Scientist: Which surface of the target does this nanobody cover?

Colleague: A patch of strands and adjoining loops on an SbsA Ig-like domain-containing protein from Reichenbachiella. The structures are computed, and every effect on binding is a model's estimate rather than a measurement.

Scientist: Here are the sequences, numbered straight along each chain with no antibody scheme.

Target: MMKMWNVFWVLVVLTSCGDPNEDCCNELKKVTLGEPFSITQGETIDVDSSIIEITFTQLINDSLCPEDVECVTQGTLTIKIDINGTEKTLSIGDNQIPQVDYKNYVIELQQLVYPTKQSQKDNGNSTYAVQMLITRT

Starting nanobody: QVQLQESGGGLVQAGGSLRLSCKASGITYPIDNVTWYRQAPGKERELVALIRSDGSTNTVDSVKGRFTISRDNVQNTVYLEMNNLKPEDTAVYYCNAIVVELARSYWGQGTQVTVSS

What do the binder mutations R104Q and S105N do together in CDR3?

Colleague: They are predicted to boost binding greatly, and this mutant becomes the baseline. The starting design has no reliable placement on the target. Now the binder's N105 rests against target V106, hydrogen-bonds to the side chain and backbone of target T135, and pairs backbone to backbone with target R136. Binder Q104 only grazes that strand. N105 looks like the anchor, though the mutations come together and share the credit.

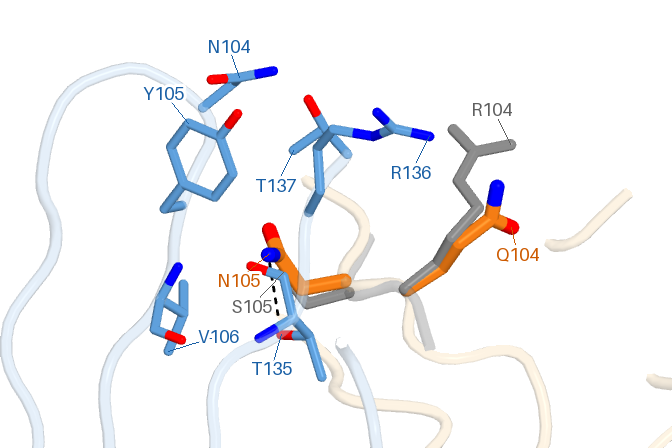
R104Q and S105N near target V106, T135 and R136, with old side chains gray, new ones orange and target residues blue. Only one of the repeated predictions is pictured each time, with dashes for its possible hydrogen bonds; only those that persist from model to model count as bonds in the text.

Scientist: What about A103L with Q104S, in the same loop?

Colleague: That mutant scores far below the baseline. Binder A103 touches target L33 and makes a backbone hydrogen bond with target R136. Leucine gives up both and meets target G34 instead, while S104 stays as peripheral as glutamine. The larger side chain may push the loop out of line.

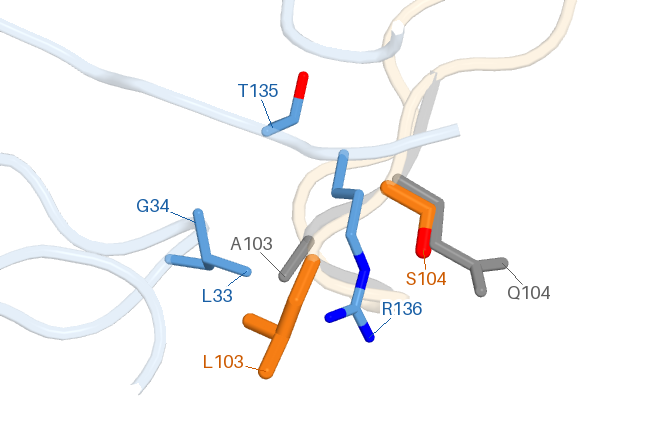
A103L and Q104S near target L33, G34, T135 and R136.

Scientist: And T59L in CDR2, with N105R?

Colleague: The calculation strongly disfavors them and finds no dependable pose. Binder T59 only brushes target N95 and I97, so the likelier cause is at 105, where a long, charged arginine replaces a compact amide bonded to target T135.

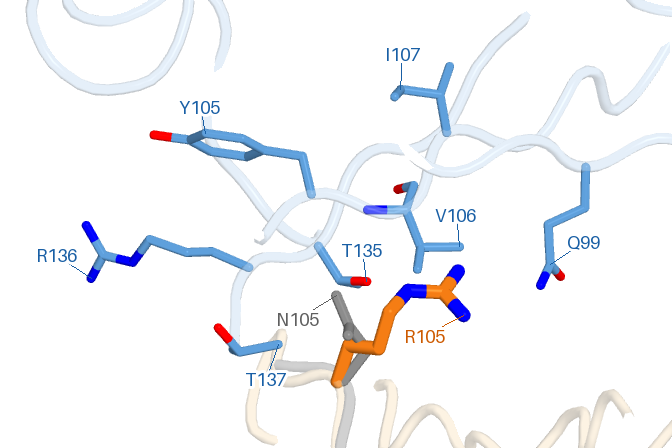
N105R laid onto the earlier design's pose, near target V106, T135 and R136.

Scientist: How does N96Q fare alone, at the base of CDR3?

Colleague: It is expected to hurt. Binder N96 lies at the fringe of target Q99 and V106. The longer glutamine reaches Q99 with a hydrogen bond, and binder N105 gains contact with target R136, but binder L50 loses target I97. An added hydrogen bond need not improve the interface as a whole.

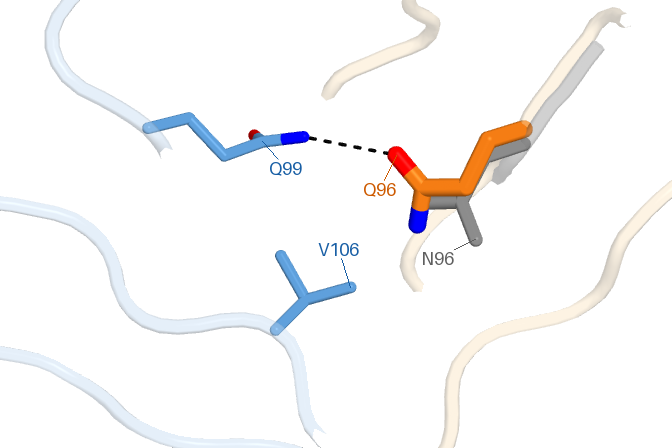
N96Q near target Q99 and V106.

Scientist: And removing that side chain, with N96G?

Colleague: This mutant is predicted to bind far more weakly, and its placement becomes uncertain. The asparagine's faint contacts don't explain that. It may support the shape of CDR3, which glutamine could disturb and glycine loosen.

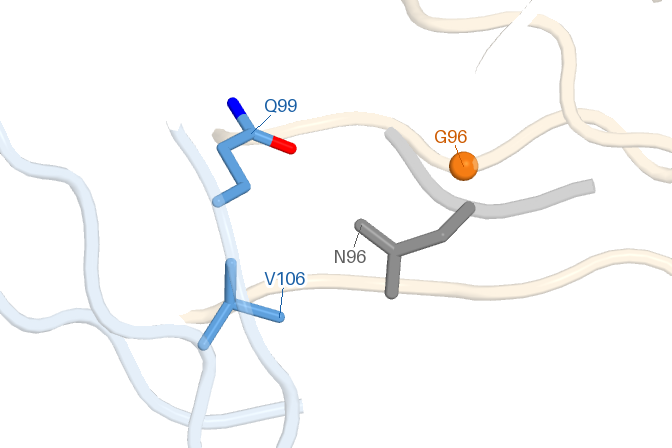
N96G near target Q99 and V106.

Scientist: What happens with N58V in CDR2?

Colleague: It scores above the baseline and replaces it. Binder N58 lies against target Q96 and I97 and hydrogen-bonds to the Q96 backbone. Valine loses that bond but nestles along target N95, Q96 and I97. The binder's T59 backbone now bonds to target N95, and its N33 to target Q99, although its L50 and K64 lose their contacts with this loop. A more compact side chain may let CDR2 settle better.

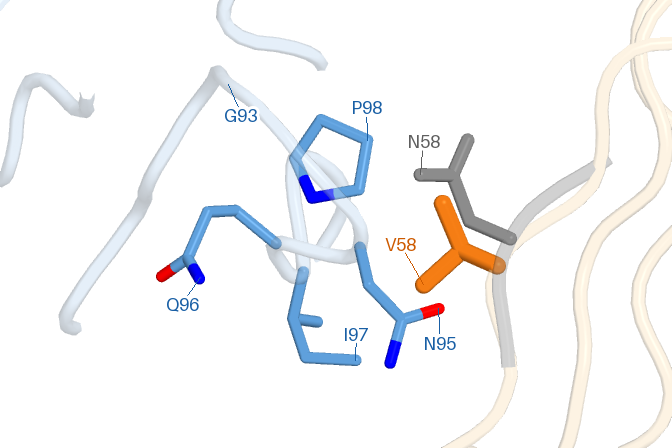
N58V beside target N95, Q96 and I97.

Scientist: Suppose N33H in CDR1 is combined with N105M.

Colleague: That is expected to hurt badly, leaving no trustworthy pose. Binder N33 hydrogen-bonds to target Q99 and E108, and binder N105 to target T135. Histidine is bulkier and methionine lacks the amide's bonding groups, so either could be responsible.

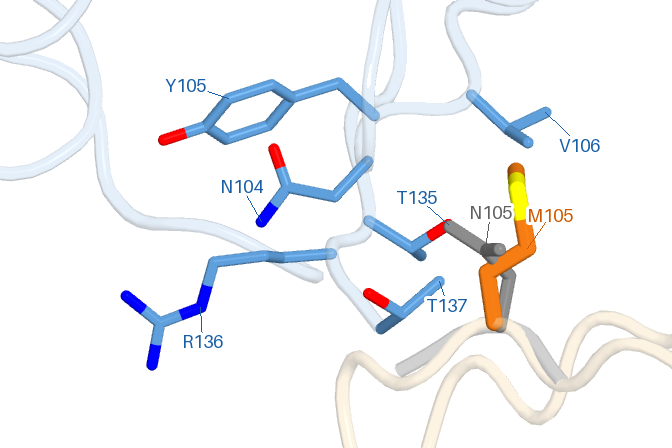
N105M laid onto the earlier design's pose, near target V106, T135 and R136.

Scientist: What of L50T with R52Y, both in CDR2?

Colleague: The pair is heavily disfavored by the calculation. Binder L50 presses against target Q99, whereas the shorter threonine merely skims target I97. Tyrosine at 52, like arginine, hardly reaches target P98 and E108. Some contacts appear elsewhere, but the binder's new hydrogen bonds from N33 and T59 vanish, as does its I98 contact with target V106. Losing leucine's bulk may unsettle the middle of the interface.

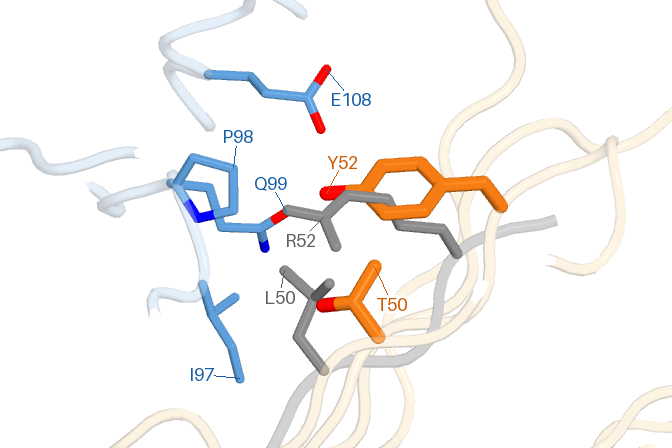
L50T and R52Y near target I97, P98, Q99 and E108.

Scientist: And T35A in CDR1, with V100R in CDR3?

Colleague: This mutant is predicted to bind more tightly, so both mutations carry forward. Binder V100 touches target L133. Arginine keeps that contact and adds a salt bridge to target E108, which binder I98 now also meets. Alanine at 35 gives up threonine's hydrogen bond to target Q99. The charge pairing is the plausible source of the gain, though it isn't tested alone.

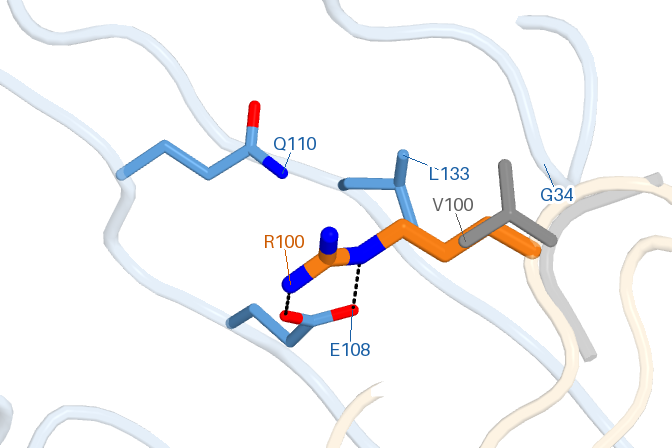
V100R near target E108, Q110 and L133.

Scientist: How do T59H and A103T compare with that baseline?

Colleague: They score far below it. Histidine at 59 stays marginal to target N95. Threonine at 103 keeps alanine's contact with target L33 and its backbone bond to target R136, and adds target G34. Yet binder V58 loses target Q96 and I97, and binder I98 loses target E108. The binder seems to shift, and either mutation could be the cause.

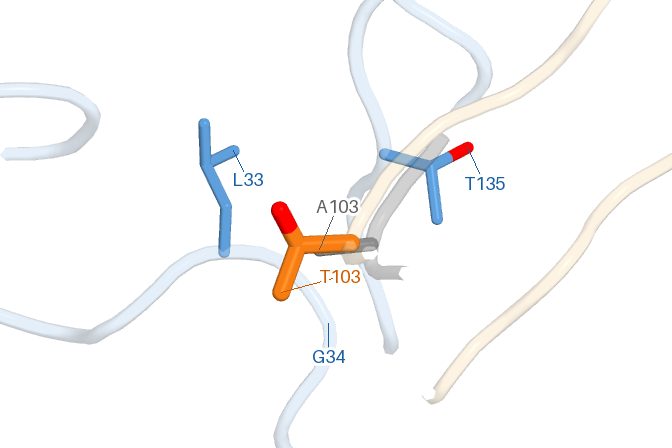
A103T near target L33, G34 and T135.

Scientist: What does N105A do by itself?

Colleague: It is predicted to diminish binding sharply. Alanine keeps the contact with target V106 and the backbone pairing with target R136, but loses the hydrogen bonds to target T135 and the packing against R136. Binder I98 also slips off target E108. This single mutation suggests that backbone pairing is not enough and the asparagine side chain itself matters.

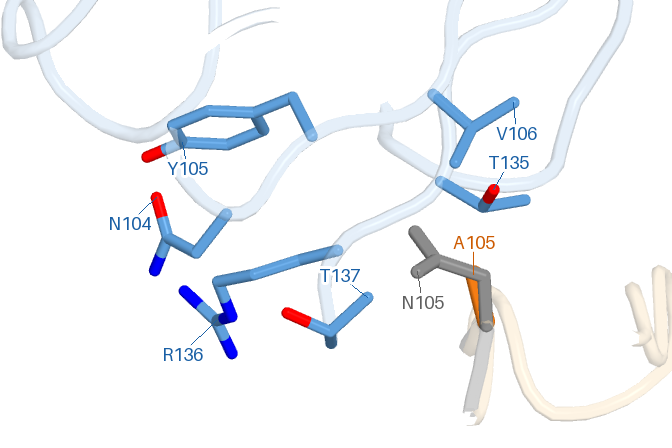
N105A near target V106, T135 and R136.

Scientist: And A35F together with N105K?

Colleague: The calculation disfavors them severely and cannot place the binder with confidence. Binder A35 sits just within reach of target Q99, where a phenyl ring may not fit. Lysine at 105 is long and charged, and probably cannot reproduce asparagine's bonds to target T135.

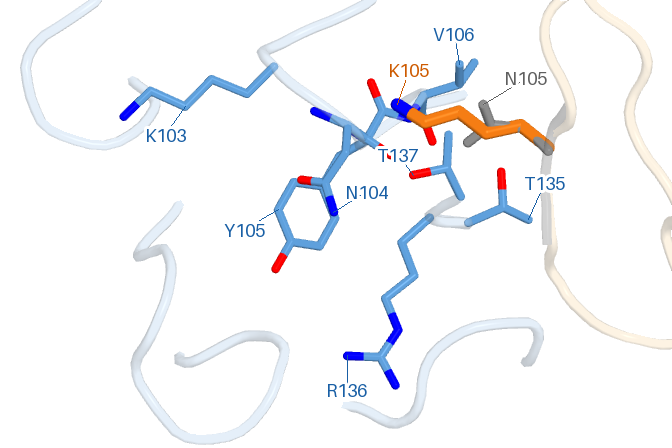
N105K laid onto the earlier design's pose, near target V106, T135 and R136.

Scientist: What about Q104D with N105H?

Colleague: They are expected to hurt a great deal. Histidine keeps a hydrogen bond to target T135 and touches target Y105, V106, R136 and T137, but the bonds to the backbones of T135 and R136 are gone. Aspartate at 104 remains peripheral, and binder L47, V58 and I98 each lose a contact. Wider packing apparently cannot replace precise pairing with this strand, though the added negative charge may also contribute.

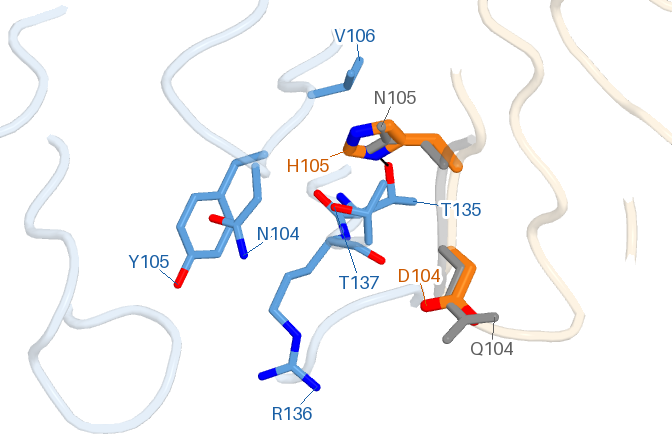
Q104D and N105H near target Y105, V106, T135, R136 and T137.

Scientist: How does R100K with A103V come out?

Colleague: That mutant is predicted to bind much more weakly. Lysine preserves the salt bridge to target E108 and the contact with target L133. Valine touches target L33, G34 and T135 but loses alanine's backbone bond to target R136, and binder I98 leaves target E108. Crowding at 103 would fit the leucine and threonine mutants too, although each carries a second mutation.

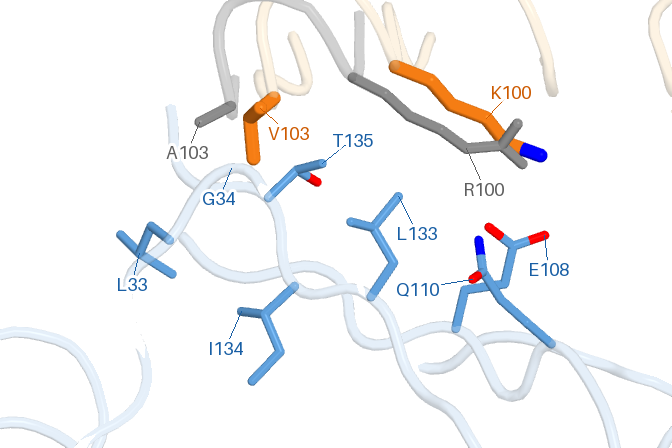
R100K and A103V near target L33, G34, E108, L133 and T135.

Scientist: Back in CDR2, what does V58Y do?

Colleague: It scores far below the baseline. Valine lies along target N95, Q96 and I97, while tyrosine leaves N95 and extends to target P98. The ring is probably too large to sit snugly against this loop.

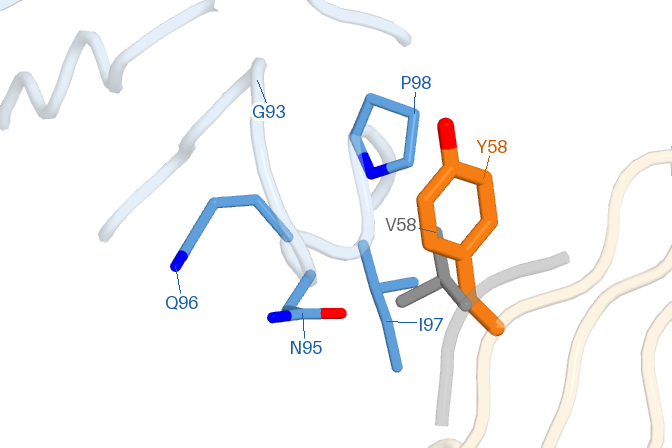
V58Y beside target N95, Q96, I97 and P98.

Scientist: And V58S?

Colleague: It is expected to help, and becomes the baseline. Serine gives up valine's packing against target Q96 and I97, keeps target N95, and hydrogen-bonds to the Q96 backbone. Binder R52 now bonds to that backbone as well. The original asparagine also bonded there, so the advantage may lie in offering a hydrogen bond from a smaller side chain.

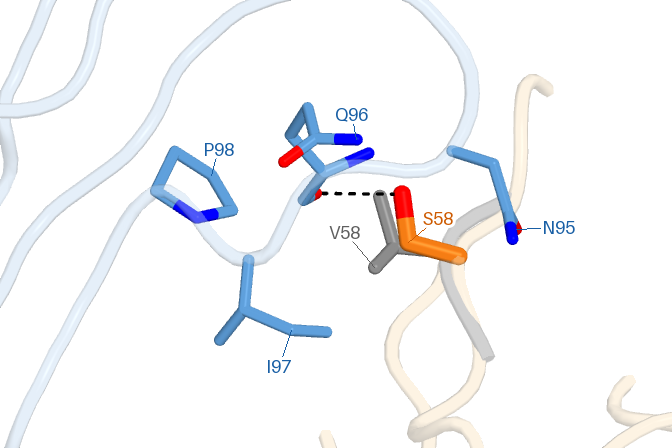
V58S beside target N95, Q96 and I97.

Scientist: What about L50F with S58L?

Colleague: Together they are predicted to diminish binding steeply. Phenylalanine at 50 keeps target P98 but trades target Q99 for I97. Leucine at 58 touches target N95, Q96 and I97 but cannot make serine's hydrogen bond. The bonds from binder R52 and T59 to this loop also disappear, suggesting that the extra bulk displaces CDR2.

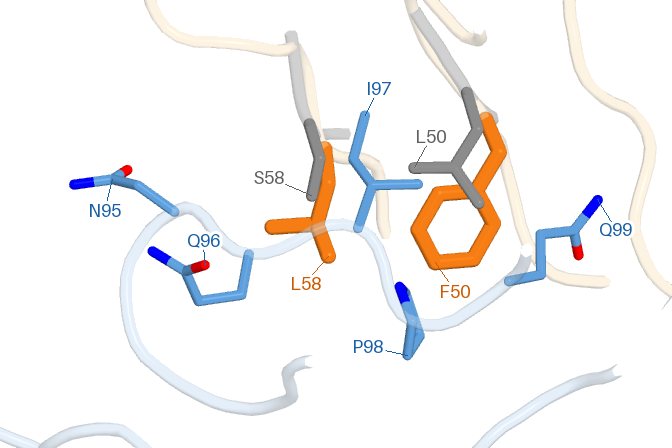
L50F and S58L near target N95, Q96, I97, P98 and Q99.

Scientist: Which design comes out best overall?

Colleague: The one carrying T35A, N58S, V100R, R104Q and S105N. It scores far above the start, and its modelled interface is confident.

Final nanobody: QVQLQESGGGLVQAGGSLRLSCKASGITYPIDNVAWYRQAPGKERELVALIRSDGSTSTVDSVKGRFTISRDNVQNTVYLEMNNLKPEDTAVYYCNAIVRELAQNYWGQGTQVTVSS

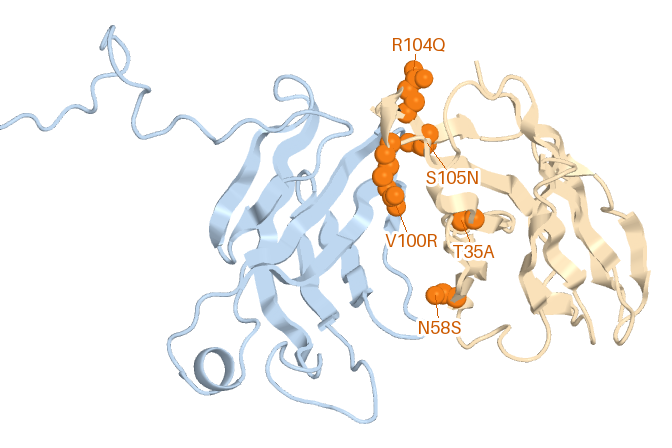
The whole final complex, with the target pale blue, the binder pale orange and side chains that differ from the start as orange spheres.

Scientist: So what does this target want from a binder?

Colleague: The predictions favor a CDR3 that pairs with the backbone of target R136 through binder positions 103 and 105. They prefer asparagine at 105, bonding to target T135, and probably a small alanine at 103 beside target L33. Binder R100 supplies a positive charge for target E108, and binder I98 a hydrophobic contact with target V106.

Along the target's N95 to Q99 stretch, they favor a small, polar serine at binder position 58, with R52 and T59 adding hydrogen bonds and L50 providing moderate bulk. Binder N33 and Y37 bond to target Q99. In the framework, L47 and V60 cover target I97, and R45 forms a salt bridge with target D101, though those positions are never varied.

The calculation argues against replacing binder N105, putting a large ring at 58, or changing binder N96, despite its faint contacts. Extra bulk at 35 or 103 and changes at 50 also look unfavorable, but that evidence comes only from paired mutations.